How does an antibody grip a surface crowded with charge? The target, a bacterial DUF433 domain-containing protein, presents arginines and glutamates interspersed with aromatic and aliphatic side chains. Covering a charged group strips away its water, a cost that the binder must somehow repay.

The target sequence is: MTVLKSLDEKVYMRSLVTEIINGESYSYYPLGQYVVRAMGVCGDRPTFKYTRIEIAGVMERLAKGENVESIVLGFRGRVSREAIAEAIQVVTTHFLESLPILSAA

The starting antibody Fv is: VH: QVQLQESGPGLVKPSETLSLTCTVSGFSLSGYDWHWVRQAPGKGLEWLGVIDYGGDTYYNTPFTSRLTISVDTSKNQFSLKLSSVTAADTAVYYCARDGFKSNYHWGQGTLVTVSS VL: EIVLTQSPDFQSVTPKEKVTITCRASQSIGYSLHWYQQKPDQSPKLLIKHANELESGIPSRFSGSGSGTDFTLTINSLEAEDAATYYCQQDYDDLGTFGQGTKLEIK

Here is the predicted structure of the unmutated complex.
């Protein structure tokens, strides 16, 4: 029974991180070392930390056959190869963890 | 509160260099990208170029040979130089701040007329 | 190079009517599309950020939708003060390309 907020919302709300950058607060929920959900950035959708680059957009480019090196060069190094690798792992892990247990009963 | 103000000569002769300065108050230059955009009378917005927070510059293709954008952190200013101007360079010139939390914060704009 | 194409180039509209303006990107830009309003002799004013997020202080009659390559700005119940030129802008590649603009006039 899900009377309260979803598990994801509860977990991420409890791990909020706030930094001050150029006198402005930057508050985000880490999804990994490089991937975050930052408050007030891109509609709170997941982005690479310290950027406005959404991981969903990068995933779409990869799915369309664009290689990692092209993406890194296109963002002039603002998104590293390691960050893209982490984004893939974050999405994959979350998907696998959300799968139901198969039952014959 | 971020405030940006463009300044420079309002009239420039053909073949000379157009020079503008954007003075930023209420905020430091570091950590942001700084853009120049122009608009010829009755025309649309034209992006000219950017100096990023790391000091690297990127220019719109038609301007790569004529445009220089630079920053002076000690004066909290960034500048535009456009060489070899013609009447086609007559426009309102805007400076703008861009950052990962916000979109452009625009200056007031300054009209530069290129005329003999 | 990312090219933004707006439609229409101009539109003459009656107050209280619904207005839609479209912007098409030459490649997918996700949600990295922003809408600006510009009145004569003024700096551009941000209306909608990230395709569908209303900027603080902007009337709720403005809304945005779309993602990828096709985007729409909607003005529900046009007011006389909305006569202006509207621009879409993308920053997907951090280079700030603008659409050619859509001028709205009041009939």
């Amino acid at each position: 029974m899900t009377v309260l907020k979803s598990l994801d919302e509860k977990v991420y709300m409890r791990s909020l991180v706030t930094e001050i950058i150029n006198g402005e607060s930057y508050s985000y929920y880490p999804l990994g070392q490089y991937v975050v959900r930052a408050m007030g950035v891109c509609g709170d959708r997941p982005t690479f930390k310290y950027t406005r680059i959404e991981i969903a957009g990068v995933m779409e480019r990869l799915a369309k056959g664009e290689n990692v090196e092209s993406i890194v060069l296109g963002f002039r190094g603002r998104v590293s190869r390691e960050a893209i690798a982490e984004a893939i792992q974050v999405v994959t892990t979350h998907f696998l963890e959300s799968l139901p247990i198969l039952s014959a009963a | 509160q971020v405030q940006l103000q463009e300044s420079g000569p309002g009239l420039v002769k053909p073949s000379e260099t157009l020079s503008l300065t954007c003075t930023v108050s209420g905020f430091s230059l570091s950590g942001y990208d700084w853009h120049w955009v122009r608009q010829a009378p009755g025309k649309g917005l034209e992006w000219l170029g950017v100096i990023d927070y790391g000091g690297d510059t990127y220019y719109n293709t038609p301007f790569t040979s004529r445009l220089t954008i630079s920053v002076d952190t000690s004066k909290n200013q960034f500048s535009l130089k456009l060489s070899s101007v013609t009447a086609a360079d007559t426009a309102v010139y805007y400076c703008a701040r861009d950052g990962f939390k916000s979109n452009y914060h625009w200056g007031q704009g300054t009209l530069v007329t290129v005329s003999s | 190079e990312i090219v933004l194409t707006q439609s229409p180039d101009f539109q003459s509209v009656t107050p209280k009517e619904k207005v839609t303006i479209t912007c098409r990107a030459s490649q997918s830009i996700g949600y990295s599309l922003h809408w600006y309003q510009q009145k004569p002799d003024q700096s551009p004013k941000l209306l909608i950020k990230h395709a569908n997020e209303l900027e603080s202080g902007i009337p709720s009659r403005f809304s945005g939708s779309g993602s990828g390559t096709d985007f729409t700005l909607t003005i529900n119940s046009l007011e006389a003060e909305d006569a202006a030129t509207y621009y879409c802008q993308q920053d997907y590649d951090d280079l700030g390309t603008f659409g050619q603009g859509t001028k709205l006039e009041i009939k």

All structures and binding effects here are computed predictions, not experimental measurements. Numbering is sequential along each chain. Binder residues always carry VH or VL, and residues without a prefix belong to the target. Each variant is built on, and compared with, the best design so far, called the template.

Problem: VH R97 forms a salt bridge with the target's E24. What does VH R97->E do?

Solution: Predicted affinity falls, and the template stays. No reliable binding pose emerges, but the reversal plausibly replaces an attraction with repulsion between two carboxylates.

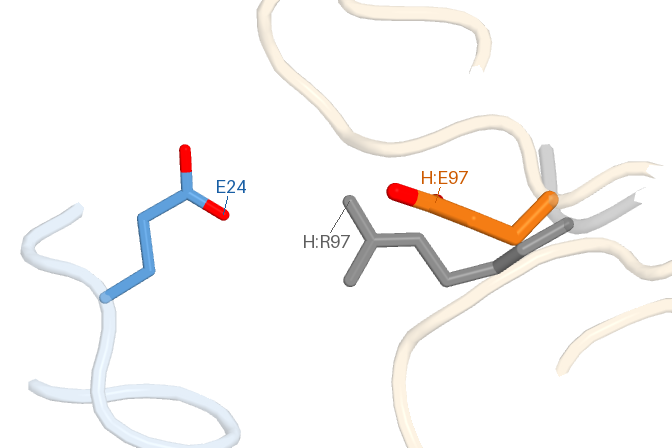
VH R97->E beside E24, with the old side chain gray, the new one orange and the target blue. These views use one predicted model apiece and draw its polar contacts as dashes; some don't hold up in repeat predictions, and the text doesn't count them.

Problem: VH F100 rests against I21, Y26, Y50 and T51. How does VH F100->L compare?

Solution: Predicted affinity holds about level, so phenylalanine stays. Leucine loses I21 but keeps the other partners, suggesting that an aliphatic side chain can also serve this largely hydrophobic patch.

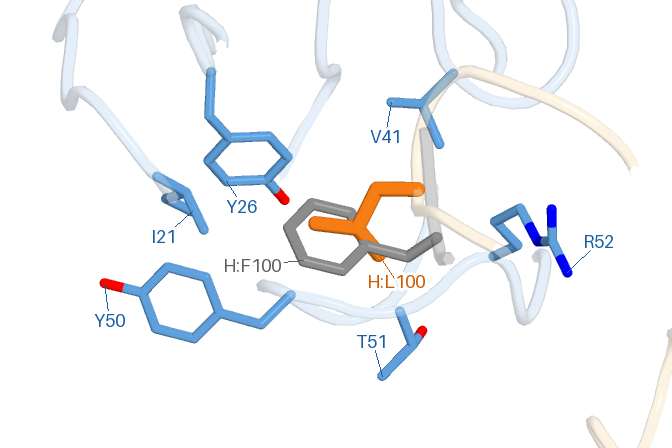
VH F100->L among I21, Y26, Y50 and T51.

Problem: VL D94 makes salt bridges with R76 and R78. What follows from VL D94->Y?

Solution: Predicted affinity rises, and this variant becomes the template. Tyrosine hydrogen-bonds to the R52 backbone and lies against R52, I53 and R78. Nearby, VL D91 gains a backbone hydrogen bond to R52, and VL L95 meets R76. The closer fit appears to repay the lost charge pairs.

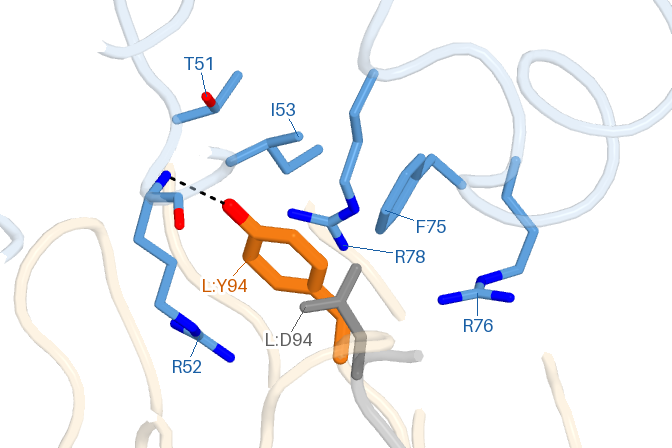
VL D94->Y with R52, I53, R76 and R78.

Problem: VL Y31 leans on R45. What happens with VL Y31->H?

Solution: Predicted affinity is essentially unchanged, and the mutation is set aside. Histidine only grazes R45 and E54, while VL E53 gains a hydrogen bond to the G43 backbone, apparently an even trade.

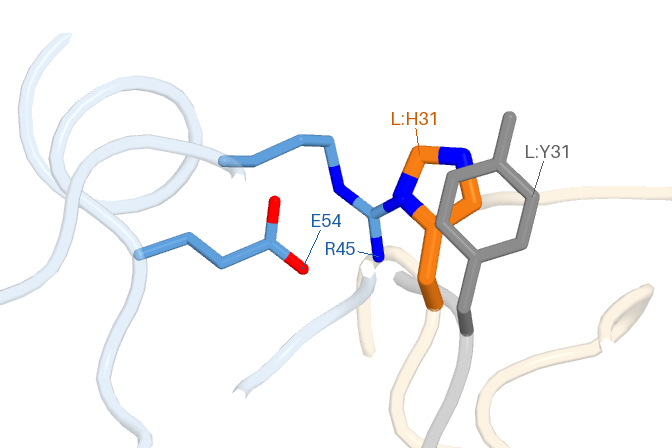
VL Y31->H near R45 and E54.

Problem: VH G99 hydrogen-bonds to R52 through its backbone, VL G30 has no lasting partner, and VL Y92 touches F75. What comes of combining VH G99->N, VL G30->A and VL Y92->F?

Solution: Predicted affinity rises sharply, and all three enter the template. VH N99 keeps the backbone bond, VL A30 meets E54, and VL F92 nestles among I53, G57, R61 and F75. Elsewhere, VL S28 gains a hydrogen bond to E60, and VH K101 replaces VH R97 as the salt-bridge partner of E24. Losing the hydroxyl may let the ring settle into nonpolar surroundings, and replacing glycines may steady the loops, but no single mutation can take the credit.

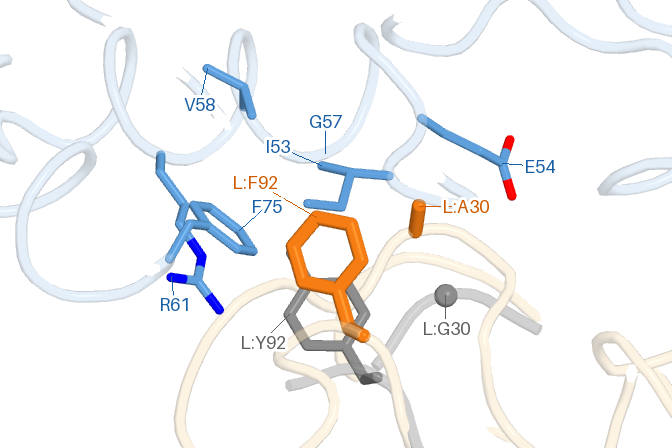
VL Y92->F and VL G30->A with I53, E54, G57, R61 and F75.

Problem: VH Y58 lies against R76, VH D98 forms a salt bridge with R52, and VL Y94 contacts R52, I53 and R78. How do VH Y58->F, VH D98->S and VL Y94->D fare together?

Solution: The combination is expected to hurt and is dropped. VH F58 still touches R76 and VL D94 pairs with R78, but VH S98 has no stable contact, and VL D91 loses its packing and backbone bond with R52. A looser hold on R52 is a likely cause.

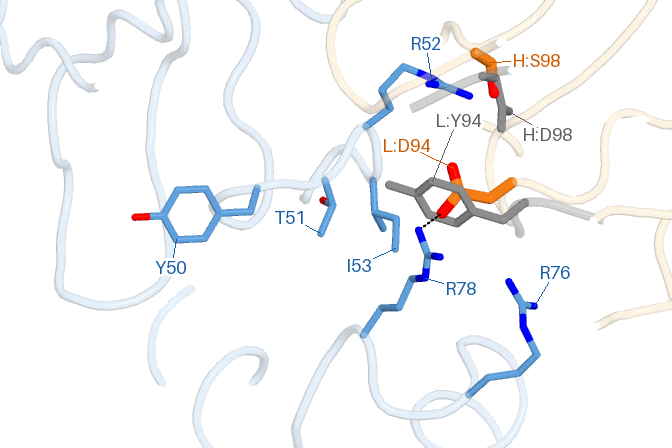
VL Y94->D and VH D98->S with R52, I53, R76 and R78.

Problem: VH Y58 touches R76, VL A30 touches E54, and VL D91 holds R52 by a salt bridge, a backbone hydrogen bond and packing. What about VH Y58->D, VL A30->T and VL D91->Q?

Solution: Predicted affinity falls steeply, so the template stands. VH D58 gains a salt bridge to R76 and VL T30 a hydrogen bond to E54, yet VL Q91 hardly reaches R52, and contacts with E60 and R61 are lost. The new polar pairs seem unable to cover these losses, though the mutations are not tested separately.

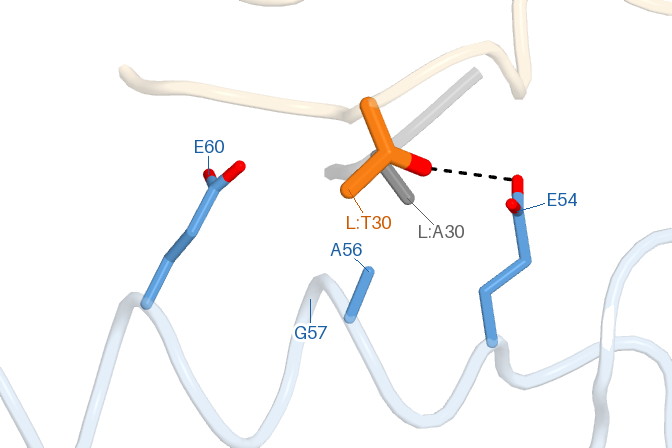
VL A30->T beside E54, A56, G57 and E60.

Problem: VL S28 sits against E60 and hydrogen-bonds to it, while its backbone bonds to R61. What is the effect of VL S28->K?

Solution: It is expected to hurt badly, and serine stays. The complex cannot be placed with confidence, so any reason is tentative. Lysine could in principle pair with E60, but it may be too long for this spot and may bring its charge near R61 and K64.

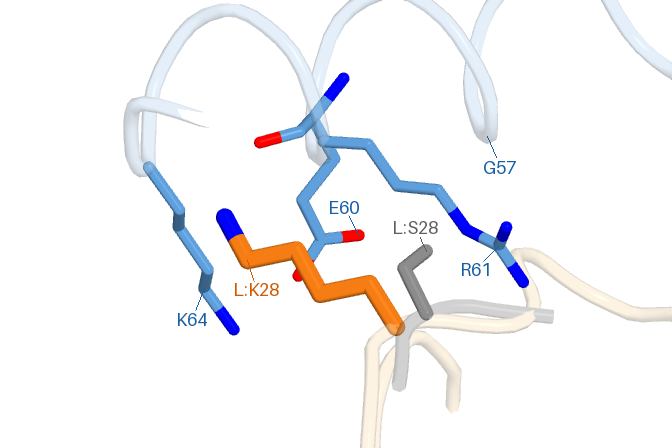
VL S28->K laid onto the template's pose, with G57, E60, R61 and K64.

Problem: VH Y53 grazes R78, VL Y31 contacts R45 and E54, and VL F92 sits among I53, G57, R61 and F75. Where do VH Y53->Q, VL Y31->D and VL F92->D lead?

Solution: Predicted affinity falls a long way, and none is kept. There is no dependable pose to inspect. Removing three rings and putting a carboxylate against I53 and F75 could well be costly, but the blame cannot be divided.

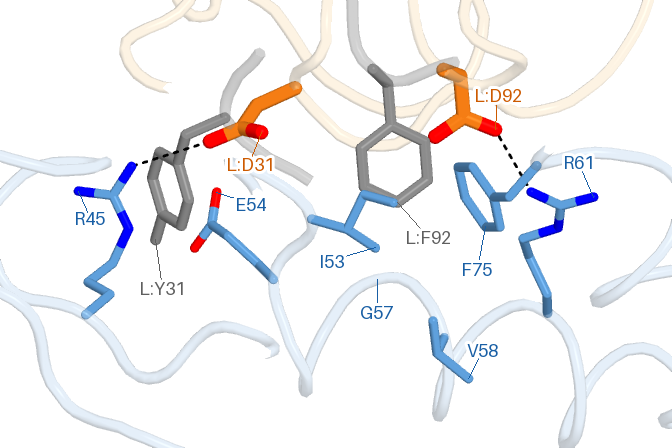
VL F92->D and VL Y31->D with R45, I53, E54, R61 and F75.

Problem: VL Y94 bonds to the R52 backbone and lies against R52, I53 and R78. What does VL Y94->G bring?

Solution: Predicted affinity falls, and tyrosine remains. Glycine only brushes R76 and R78, VH D52 loses its salt bridge to R78, and VL D91 loses part of its hold on R52. A side chain here seems to support its neighbours' contacts as well as making its own.

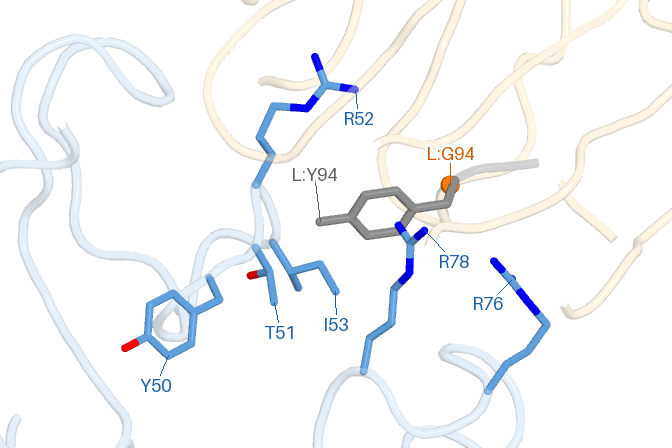
VL Y94->G with R52, I53, R76 and R78.

Problem: VH S30 lightly touches N22, VL E53 skims C42 and G43, and VL F92 contacts I53, G57, R61 and F75. How does a variant with VH S30->K, VL E53->D and VL F92->H do?

Solution: These mutations are expected to hurt greatly and are discarded. No trustworthy pose results. Since VL F92 has the most contact to lose, the more polar ring there is a reasonable suspect, though an unproven one.

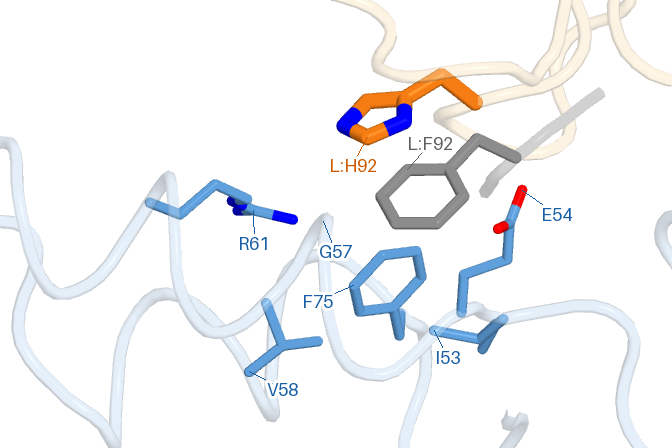
VL F92->H among I53, G57, R61 and F75.

Problem: VH Y53 makes only glancing contact with R78. What changes with VH Y53->W?

Solution: Predicted affinity falls, leaving the template as it is. Tryptophan touches R78 just as faintly, so the contacts do not explain the result.

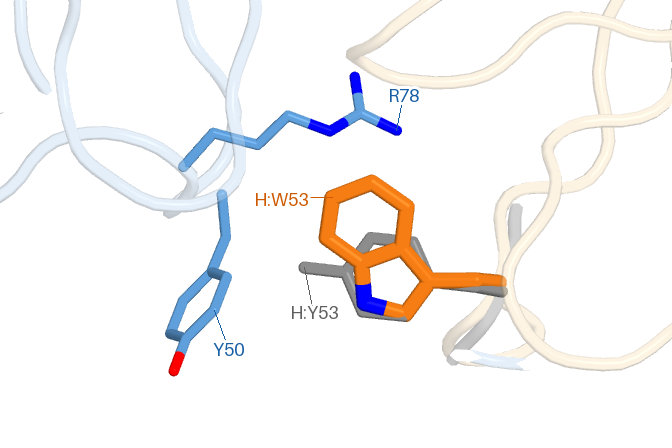
VH Y53->W near Y50 and R78.

Problem: VL Y94 contacts R52, I53 and R78. What does VL Y94->D do by itself?

Solution: Predicted affinity scarcely moves, and tyrosine is retained. Aspartate forms salt bridges with R52 and R78, so charge pairing apparently matches the ring's contribution in this template, although tyrosine is preferred in the starting design. This also suggests that the earlier loss with VH Y58->F, VH D98->S and VL Y94->D involves the VH mutations, most plausibly the removal of the acid.

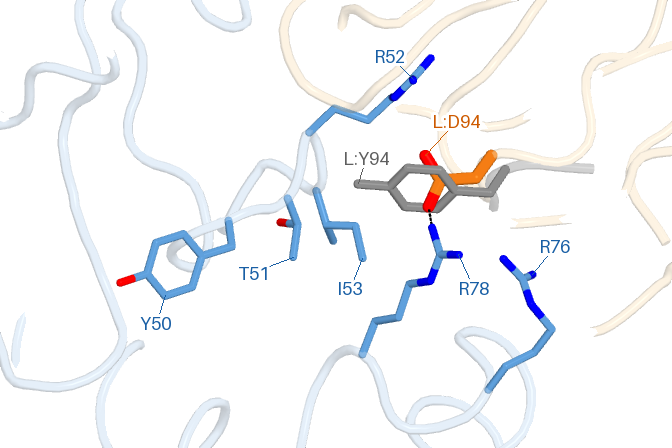
VL Y94->D with R52, I53, R76 and R78.

Problem: VL Y31 now rests on both R45 and E54, with a backbone hydrogen bond to E54. How does VL Y31->H fare in this template?

Solution: It is expected to help, and the variant becomes the template. Histidine lies against both R45 and E54 and hydrogen-bonds to each, as suits a ring that can both donate and accept. The same mutation is neutral in the earlier template, so the three mutations adopted since, perhaps the adjacent VL A30 especially, may position it better.

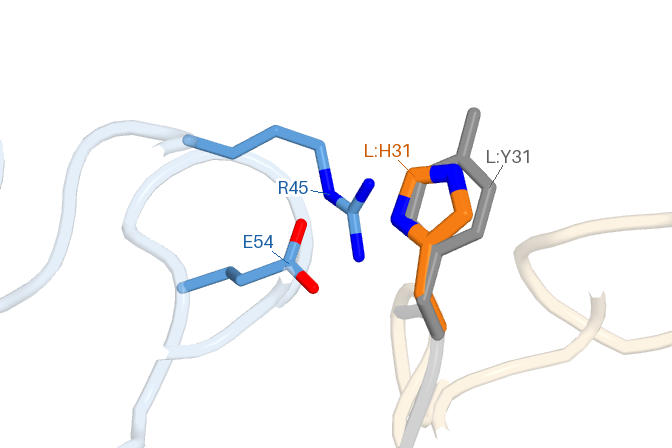
VL Y31->H with R45 and E54.

Problem: VL D93 hydrogen-bonds to R76 through its backbone. What results from VL D93->W?

Solution: Predicted affinity falls sharply, and aspartate stays. Tryptophan reaches G74 and F75, but the R76 bond disappears and VL Y94 lets go of R52. The bulky ring probably shifts the loop, which would explain how a side-chain change breaks a backbone contact.

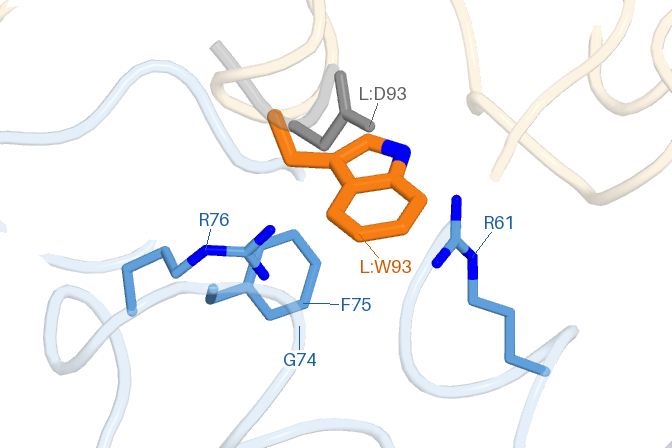
VL D93->W with R61, G74, F75 and R76.

Problem: VL D91 engages R52 through a salt bridge, a backbone hydrogen bond and packing. What does VL D91->Y do?

Solution: The mutation is expected to hurt and is not adopted. Tyrosine still lies against R52 but makes neither polar interaction, and VH K101 loses S25 and V41. Together with the variant carrying VL Q91, this suggests that the negative charge matters here.

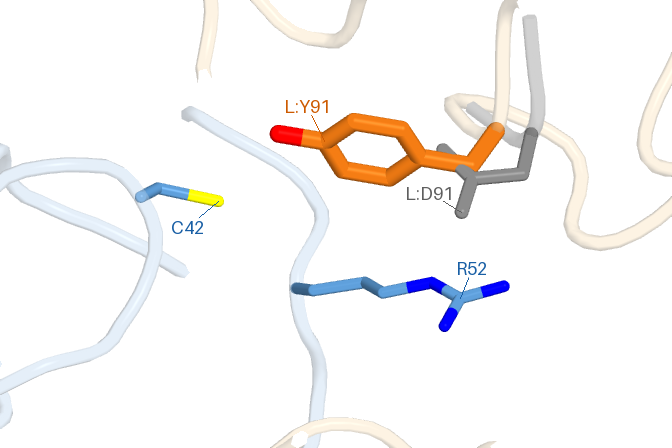
VL D91->Y beside C42 and R52.

The best design overall carries VH G99->N, VL G30->A, VL Y31->H, VL Y92->F and VL D94->Y. Its predicted affinity is far above that of the start, and its interface is modelled with confidence.

Its sequence is: VH: QVQLQESGPGLVKPSETLSLTCTVSGFSLSGYDWHWVRQAPGKGLEWLGVIDYGGDTYYNTPFTSRLTISVDTSKNQFSLKLSSVTAADTAVYYCARDNFKSNYHWGQGTLVTVSS VL: EIVLTQSPDFQSVTPKEKVTITCRASQSIAHSLHWYQQKPDQSPKLLIKHANELESGIPSRFSGSGSGTDFTLTINSLEAEDAATYYCQQDFDYLGTFGQGTKLEIK

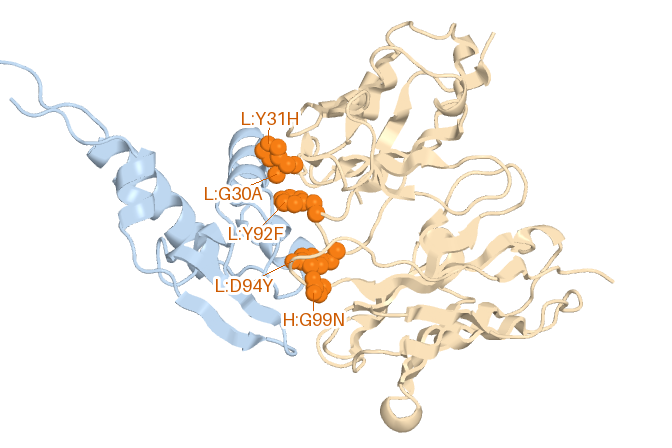
The whole final complex, with the target pale blue, the binder pale orange and the side chains that differ from the start as orange spheres.

What, then, does this target want? The predictions favor a binder that surrounds R52, with acids at VH 98 and VL 91 and backbone hydrogen bonds from the VH 99 and VH 100 stretch. They favor hydrophobic side chains at two patches: phenylalanine or leucine at VH 100, against Y26 and Y50, and phenylalanine at VL 92, against I53 and F75. Support for VL F92 comes only from combined mutations, so it is best kept together with VH N99 and VL A30. In that setting, VL 31 does better with histidine bridging R45 and E54, and VL 94 accepts either tyrosine for packing or aspartate for charge pairing.

The predictions also favor keeping serine at VL 28 and aspartate at VL 93. They argue against lysine at VL 28, glutamate at VH 97, glycine at VL 94, tryptophan at VL 93 or VH 53, and combinations that put a polar or charged residue at VL 92. Above all, they disfavor gaining new contacts at the price of the hold on R52.